The starting design is a 64-residue minibinder, two helices joined by a loop, modelled against a HIT domain-containing protein from Streptomyces.

Target: MLRDLRCAGADFCEEIAGAQESTFSLVYEGEPRSRVIWETNGFRLIADLSPLSVGHLLLLPVEHYLSFAQLIEERGVELAGVLESVGALYRATFGRLTVLEHGSSAAMKASACISHAHWHLMPVDGNQVNSLITADGLPRSALTDLKQLAPYGGTPYFLCGRPGKYYVYDGQRPMRSQYLRSIVGQVLGIPDPLFDYALVVRKELLRETVARTSGWRSILDGPR

Starting binder: NIMEILDDIEEILEKILEKLEEIKFALRKQGDSNDEALNKVYNEYIKVLRAIKKVKELKKEVKQ

Structure prediction before any mutation:
């Protein structure tokens, strides 16, 4: 499903391009009709197809980038605005916000349709997530400004934080499949391996997430 | 009749879906080394979902 998970398919790129049939529509059988929460010129905010919790959203560029590190120079100003607006609503709706990314690089590129960059938005304690990743021994750097992510565009990385406080981890060392999902699963008390996106699809979580965010588009679009 | 045949096909596809679910669990239970196999099974699972949808669409056309 997600590109970062060894080319679970190129379905996301096709869904953004407007394909009439998608993995989402097949798995959810048309209810809800859409998982899109908000659209901007450069970004889409959608509910995760195989969520770990209520509030599990994905933020992703419309254009194809392998990671947010690759898009930050071109789209960083719009991204900052999106994060400010969405972050406020997210905290009001779900209590707290942690951002996660497994940044891809050209070396991880799938054959035909390559990995498409996306951030996970999760209502979990980011300090717990960072502590677990650090305990696994991955080198990290603190980012005081997201522009500092740009140099990571050529290598794999993990990102964890919240607006204004991010850590980026060297992702070149092999980690278990779906590493970040496994970490969030630990924080949420999900037994291993039930964090696996393909093994358990908790459809009710997506449906609740879409229901609780149904008013967001009106607020986020605001007066023109 | 045609509707009965389509119903039988749908039932067979649903059983295949159930077996693919069993395989996904078995592969993951064996550990992370089966990621490639699990992804392939997941892709086949999605294909079966698509086939079920097409059978349901054809049943609607036959009813008309």
């Amino acid at each position: 499903m997600l590109r970062d998970l060894r080319c679970a398919g190129a379905d996301f790129c096709e869904e953004i391009a407007g394909a009439q049939e998608s993995t989402f529509s097949l798995v959810y059988e048309g209810e809800p009709r859409s998982r899109v929460i908000w659209e901007t010129n450069g970004f889409r905010l959608i509910a995760d197809l195989s969520p770990l919790s209520v509030g599990h959203l994905l933020l992703l560029p419309v254009e194809h980038y392998l990671s947010f590190a690759q898009l930050i120079e071109e789209r960083g100003v719009e991204l900052a605005g999106v994060l400010e607006s969405v972050g406020a609503l997210y905290r009001a709706t779900f209590g707290r916000l942690t951002v996660l990314e497994h940044g891809s690089s050209a070396a991880m590129k799938a054959s035909a349709c390559i990995s498409h960059a996306h951030w996970h938005l999760m209502p979990v304690d980011g300090n717990q997530v960072n502590s677990l990743i650090t305990a696994d021994g991955l080198p990290r750097s603190a980012l005081t400004d997201l522009k500092q992510l740009a140099p990571y565009g050529g290598t794999p990385y993990f990102l964890c934080g919240r607006p204004g406080k991010y850590y980026v981890y060297d992702g070149q060392r092999p980690m278990r499949s779906q590493y970040l999902r496994s970490i969030v699963g630990q924080v949420l008390g999900i037994p291993d391996p039930l964090f696996d996106y393909a093994l358990v699809v908790r459809k009710e979580l997506l449906r609740e997430t879409v229901a609780r965010t149904s008013g967001w588009r009106s607020i986020l679009d605001g007066p023109r | 009749n045609i509707m009965e045949i389509l119903d039988d096909i749908e039932e067979i596809l649903e059983k295949i879906l159930e077996k693919l679910e069993e395989i996904k669990f078995a592969l993951r239970k064996q550990g992370d080394s089966n990621d490639e196999a699990l992804n392939k099974v997941y892709n086949e699972y999605i294909k079966v979902l698509r086939a079920i949808k097409k059978v349901k669409e054809l049943k609607k056309e036959v009813k008309q």

The binder's first helix lies along the target loop running from Pro193 to Leu199. Its connecting loop and the start of its second helix meet target Arg176 and Ser177, and the rest of that helix reaches across to target Glu21, Thr23, Leu26 and Val27.

Every structure and outcome here comes from computational prediction, not from an assay. Each candidate is built on, and compared with, the best design so far, called the reference. Changes always refer to the binder.

## Candidate 1: positions 28 and 53

Q: Binder Arg28, in the first helix, forms a salt bridge with target Asp196, and binder Lys53, in the second, pairs with target Glu21. Is p.Arg28Gln/p.Lys53Glu a predicted downgrade?

A: Yes, a large one, with no reliable bound pose. Removing positive charge opposite these acidic residues, and facing one with another acid, probably costs too much.

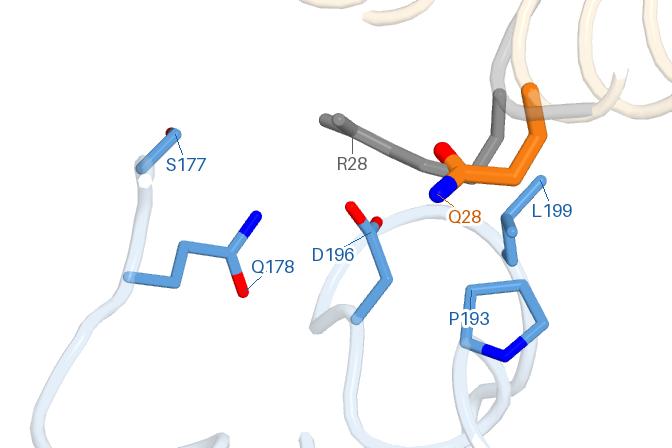
The p.Arg28Gln change near target Pro193, Asp196 and Leu199, with the old side chain gray, the new one orange and target residues blue. Dashes in these pictures mark polar contacts in a single prediction; the discussion ignores those that don't recur across predictions.

## Candidate 2: positions 21 and 28

Q: The binder's own Glu21, in the first helix, grazes target Leu199, while its Arg28 contacts target Pro193, Asp196 and Leu199. What does p.Glu21Arg/p.Arg28Trp do to the complex's predicted strength?

A: It strengthens it, and this becomes the reference. Binder Trp28 rests against target Ser177, Pro193, Phe195 and Asp196, hydrogen-bonding to the last. Binder Arg21 only skims the surface, so the broad indole ring is the likelier contributor, though neither change is tested alone.

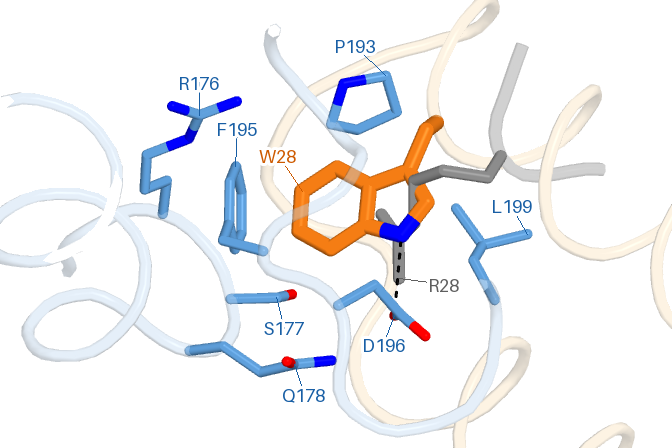
The p.Arg28Trp change among target Ser177, Pro193, Phe195 and Asp196.

## Candidate 3: positions 21 and 32

Q: Binder Arg21 brushes target Ala198 and Leu199. In the binder's loop, Asp32 pairs with target Arg176 and bonds through its backbone to target Ser177. Does p.Arg21Asn/p.Asp32Ser leave predicted binding better or worse?

A: Worse. Binder Asn21 stays peripheral, Ser32 has no lasting contact, and neighbouring Asn34 and Asp35 lose their backbone bonds to target Ser177. The loop seems to lose its anchor.

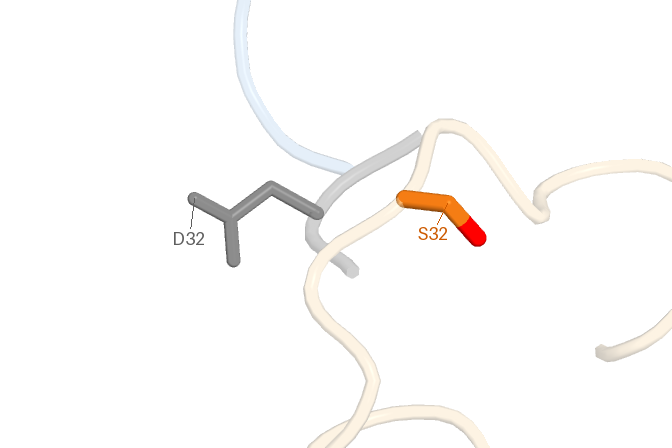
The p.Asp32Ser change, with the old binder laid onto the new pose.

## Candidate 4: positions 28 and 35

Q: Binder Trp28 spans target Ser177, Pro193, Phe195 and Asp196, and binder Asp35, early in the second helix, hydrogen-bonds to that serine. Can p.Trp28Ile/p.Asp35Asn be expected to out-bind the reference?

A: No, it falls far short. Isoleucine reaches only target Pro193 and Asp196, asparagine finds no stable partner, and nearby bonds to target Ser177 and Tyr197 disappear. Lost ring surface and lost hydrogen bonding may both matter.

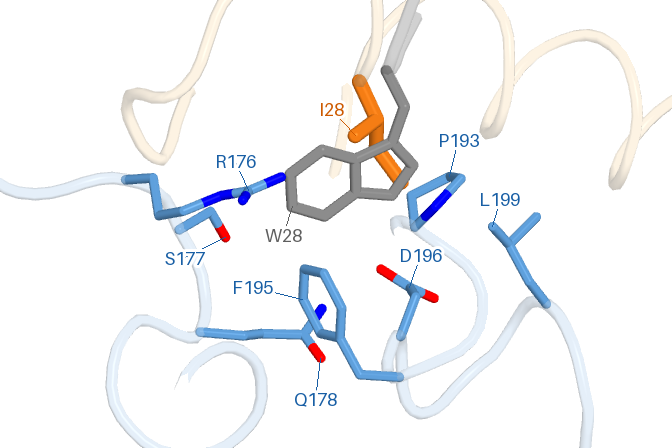
The p.Trp28Ile change near target Pro193, Phe195 and Asp196.

## Candidate 5: positions 28 and 35 again

Q: Starting from the same binder Trp28 and Asp35, which meet at target Ser177, how does p.Trp28Tyr/p.Asp35Leu rate for predicted binding?

A: Harmful, most likely. Tyrosine keeps much of the packing and the bond to target Asp196, and leucine touches target Ala110 and Ser177. However, the binder loop's backbone bonds to that serine vanish, suggesting that greasy contact is a poor substitute here.

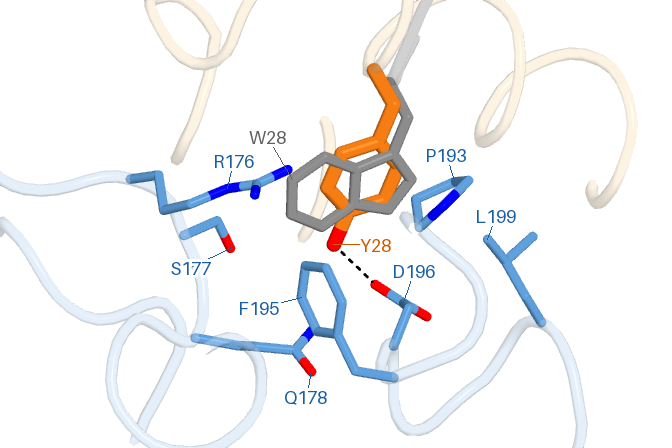
The p.Trp28Tyr change near target Pro193, Phe195, Asp196 and Leu199.

## Candidate 6: positions 32 and 38

Q: Binder Asp32 holds target Arg176 and Ser177, while binder Leu38, in the second helix, just reaches target Ser177 and Asp196. Should p.Asp32Glu/p.Leu38Ile count as a predicted downgrade?

A: Yes, a severe one, and the binder cannot be placed with confidence. Both changes look conservative, but a longer acid may misfit the loop, and isoleucine suits helices less well than leucine.

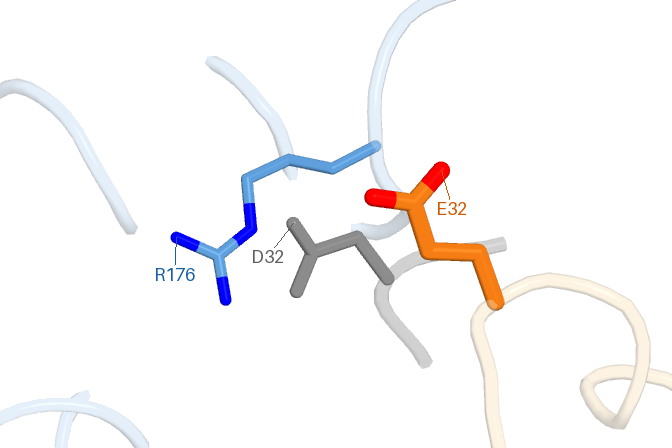
The p.Asp32Glu change beside target Arg176.

## Candidate 7: positions 24 and 38

Q: Binder Lys24, in the first helix, pairs with target Asp196 and lies against Ala198 and Leu199. Binder Leu38 makes only glancing contact. What does p.Lys24Tyr/p.Leu38Lys do to the modelled complex?

A: It strengthens it, and both changes carry forward. Tyrosine covers the same target residues and hydrogen-bonds to Asp196, while the new lysine bonds to target Ser177. Each plausibly helps by offering a donor to a polar partner.

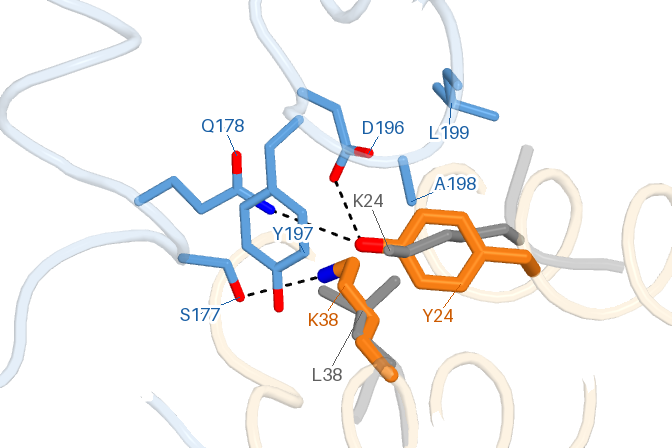
The p.Lys24Tyr/p.Leu38Lys changes near target Ser177, Asp196, Ala198 and Leu199.

## Candidate 8: positions 21 and 32

Q: Binder Arg21 now bonds to the target backbone at Ala198 and Leu199, and binder Asp32 still pairs with target Arg176. Is predicted binding better or worse with p.Arg21Met/p.Asp32Phe?

A: Neither; it looks about equal, so the reference stays. Methionine nestles against target Ala198 and Leu199. Phenylalanine lies along target Pro174, Met175 and Arg176 and keeps a backbone bond to Ser177. New packing apparently offsets the lost polar contacts.

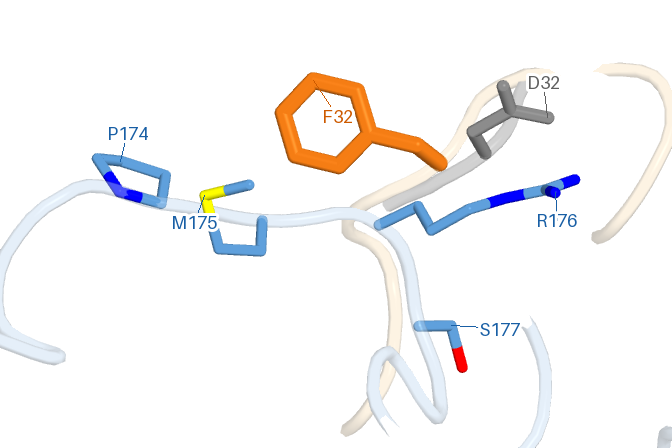
The p.Asp32Phe change beside target Pro174, Met175, Arg176 and Ser177.

## Candidate 9: positions 24, 39, 43 and 49

Q: Binder Tyr24 and Asn39 bond to target Asp196 and Tyr197, respectively. Binder Asn43 has no regular partner, and Leu49 brushes target Leu26 and Val27. Can p.Tyr24Leu/p.Asn39Tyr/p.Asn43Met/p.Leu49Asn out-bind the reference in the prediction?

A: No, it falls far short and yields no trustworthy pose. Lost hydrogen bonds and a polar residue facing a hydrophobic patch are plausible causes, but they cannot be separated.

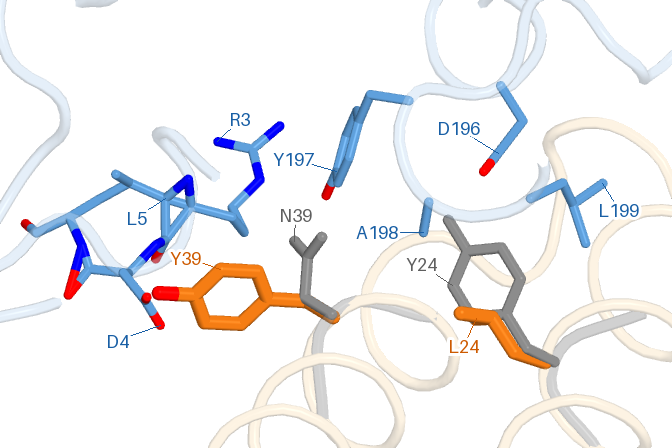
The p.Tyr24Leu/p.Asn39Tyr changes, laid onto the reference pose, near target Asp196 and Tyr197.

## Candidate 10: positions 25 and 38

Q: Binder Phe25, in the first helix, leans on target Pro193 and Leu199, and binder Lys38 bonds to target Ser177. How does p.Phe25Leu/p.Lys38Arg rate for computed binding?

A: Neutral, most likely, and the reference stands. Leucine still meets target Leu199, while arginine only grazes target Ser177. Binder Trp28 and Asp32 also lose contacts with that serine, so the contacts do not readily explain the tie.

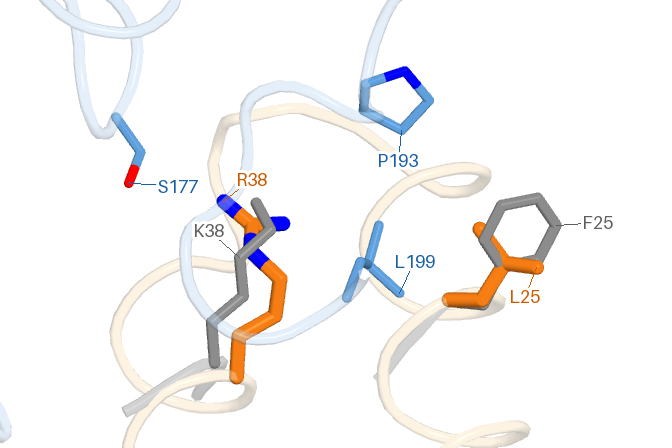
The p.Phe25Leu/p.Lys38Arg changes near target Ser177, Pro193 and Leu199.

## Candidate 11: positions 32 and 50

Q: Binder Asp32 forms its salt bridge with target Arg176, and binder Arg50, in the second helix, rests on target Leu26. Is p.Asp32Asn/p.Arg50Tyr an expected downgrade?

A: Yes. Tyrosine hydrogen-bonds to target Glu21, but asparagine loses the salt bridge, and binder Lys38 loses its bond to target Ser177. Giving up the loop's charge without phenylalanine's extra packing may be the cost, as may removing an arginine near an acid.

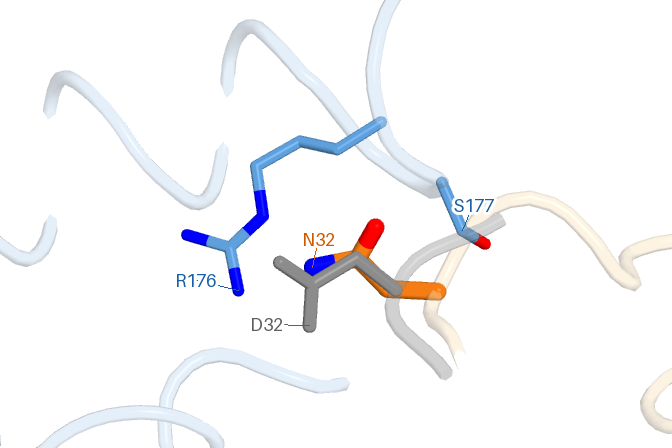
The p.Asp32Asn change beside target Arg176 and Ser177.

## Candidate 12: positions 24 and 33

Q: Binder Tyr24 bonds to target Asp196, and Ser33, in the binder's loop, skims target Met175 through Ser177. What does p.Tyr24Phe/p.Ser33Gly do to predicted binding strength?

A: It weakens it greatly. Phenylalanine keeps the packing but lacks the hydrogen bond, and glycine makes no stable contact. Binder Trp28 and Asp32 lose contacts with target Ser177, but candidate 10 tolerates that, which points toward the missing hydroxyl, a floppier loop, or both.

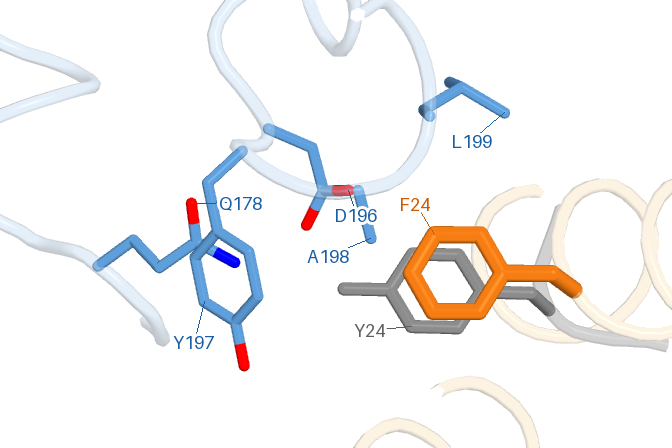
The p.Tyr24Phe change near target Asp196, Ala198 and Leu199.

## Candidate 13: positions 53 and 54

Q: Binder Lys53 pairs with target Glu21 and touches Leu26, while binder Lys54 has no consistent partner. Does p.Lys53Arg/p.Lys54Arg leave modelled binding better or worse?

A: Better, giving a new reference. Both arginines form salt bridges with target Glu21, and binder Arg53 also bonds to the side chain and backbone of target Ser25. The charge is unchanged, so arginine's reach and richer hydrogen bonding probably explain the gain.

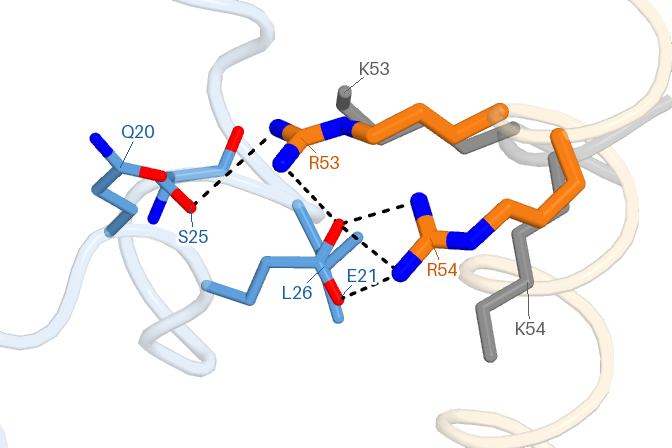
The p.Lys53Arg/p.Lys54Arg changes near target Glu21, Ser25 and Leu26.

## Candidate 14: positions 21, 25, 51 and 52

Q: Binder Arg21 bonds to the backbone of target Leu199, and binder Phe25 covers target Pro193 and Leu199. In the binder's second helix, Ala51 and Ile52 are unengaged. Can p.Arg21Lys/p.Phe25Leu/p.Ala51Tyr/p.Ile52Arg be expected to out-bind the reference?

A: Yes, and all four changes carry forward. Binder Arg52 gains a salt bridge with target Glu29, and binder Lys21 bonds to the target backbone at Ala198 and Leu199. These are the likeliest contributors, since leucine retains only target Leu199 and tyrosine has no steady partner.

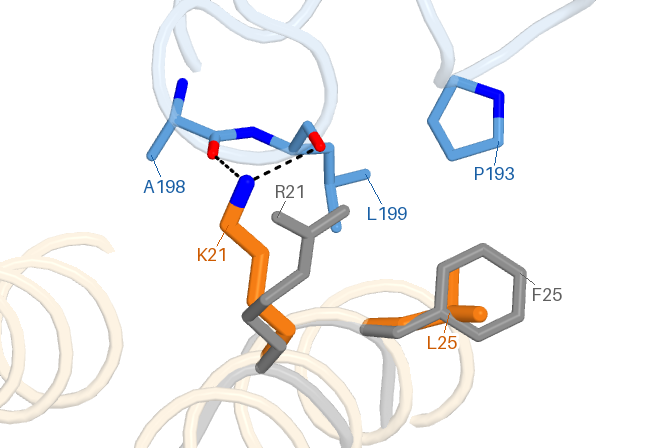
The p.Arg21Lys/p.Phe25Leu changes near target Pro193, Ala198 and Leu199.

## Candidate 15: positions 24, 25, 38 and 49

Q: Binder Tyr24 bonds to target Asp196 and, with binder Leu25, covers target Leu199. Binder Lys38 grazes target Ser177, and binder Leu49 sits on target Leu26 and Val27. How does p.Tyr24Glu/p.Leu25Phe/p.Lys38Tyr/p.Leu49Ala rate for predicted binding?

A: Very harmful, most likely, and no dependable pose emerges. Glutamate may repel target Asp196, and alanine may leave the hydrophobic patch uncovered. The phenylalanine is a weaker suspect, because earlier references carry it.

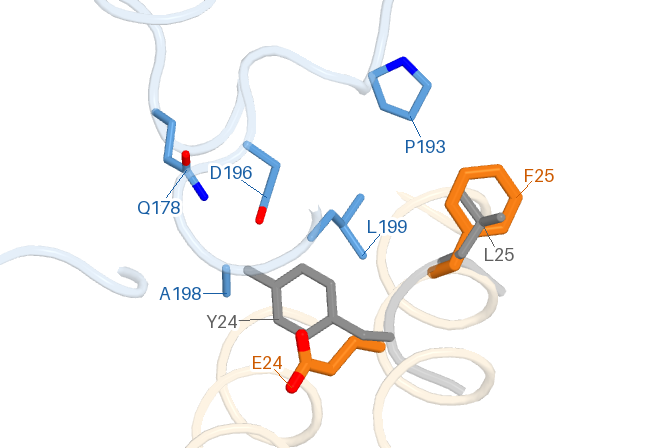
The p.Tyr24Glu/p.Leu25Phe changes near target Pro193, Asp196 and Leu199.

## Candidate 16: positions 35 and 52 to 54

Q: Binder Asp35 bonds to target Ser177, binder Arg52 pairs with target Glu29, and binder Arg53 and Arg54 pair with target Glu21. Is p.Asp35Pro/p.Arg52Phe/p.Arg53Lys/p.Arg54Phe a predicted downgrade?

A: Yes, a steep one, leaving the binder's placement uncertain. Phenylalanine cannot form salt bridges and proline has no polar side chain, so separate parts of the interface probably suffer together.

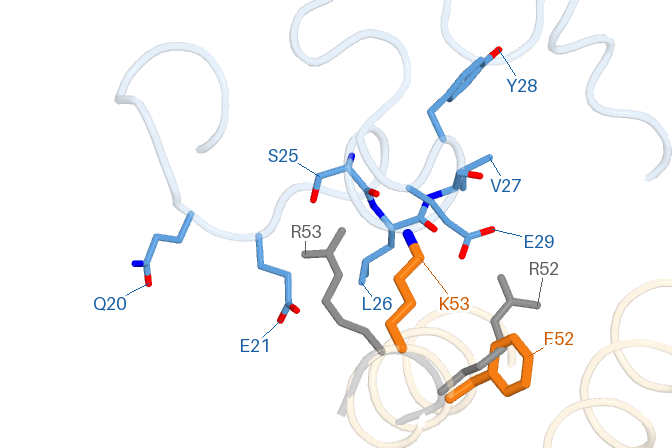
The p.Arg52Phe/p.Arg53Lys changes, laid onto the reference pose, near target Glu21, Ser25 and Glu29.

## Candidate 17: positions 28 and 52

Q: Binder Trp28 sits among target Ser177, Pro193, Phe195 and Asp196, and binder Arg52 pairs with target Glu29. What does p.Trp28Arg/p.Arg52Val do to the complex's computed strength?

A: It weakens it. The restored arginine forms salt bridges with target Asp192 and Asp196 but misses Ser177 and Phe195, and valine finds no partner. The new charge pairs apparently fail to repay the lost ring and the lost link to target Glu29.

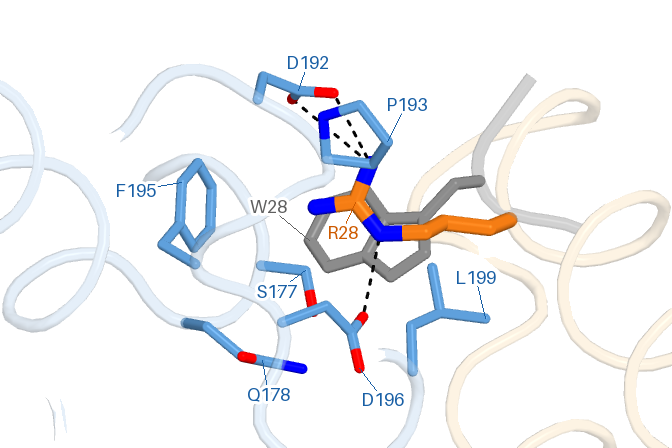
The p.Trp28Arg change near target Asp192, Pro193, Phe195 and Asp196.

## What this target wants

The best design overall is candidate 14, which has a confidently modelled interface and is predicted to bind far better than the start.

Final binder: NIMEILDDIEEILEKILEKLKEIYLALWKQGDSNDEAKNKVYNEYIKVLRYRRRVKELKKEVKQ

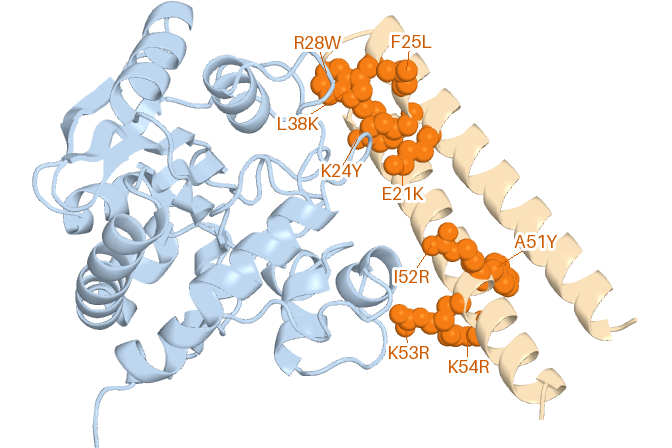
The whole final complex, with the target pale blue, the binder pale orange and side chains that differ from the start as orange spheres.

Because every candidate combines changes, the preferences at single positions are inferences. On the binder's first helix, the predictions favor aromatic rings that also donate hydrogen bonds: Tyr24 and Trp28 cover the target loop while bonding to its Asp196. Binder position 25 accepts leucine or phenylalanine against target Leu199, and binder Lys21 reaches the nearby target backbone.

Around the binder's loop, they favor Asp32 and Asp35 facing target Arg176 and Ser177. Phenylalanine appears tolerable at binder position 32, whereas candidates with serine, asparagine or glutamate there fare worse.

On the binder's second helix, they favor hydrophobic Tyr42, Ile46 and Leu49, which meet target Ala198, Thr23 and the Leu26 and Val27 patch, respectively. Beyond these, arginines at binder positions 50, 52, 53 and 54 engage target Glu21 and Glu29.

The predictions argue against removing the ring or the donor at binder positions 24 and 28, putting glycine at 33, replacing Asp35, or making position 49 small or polar. They also disfavor acidic side chains at binder positions 24 and 53, directly opposite the target's own acids.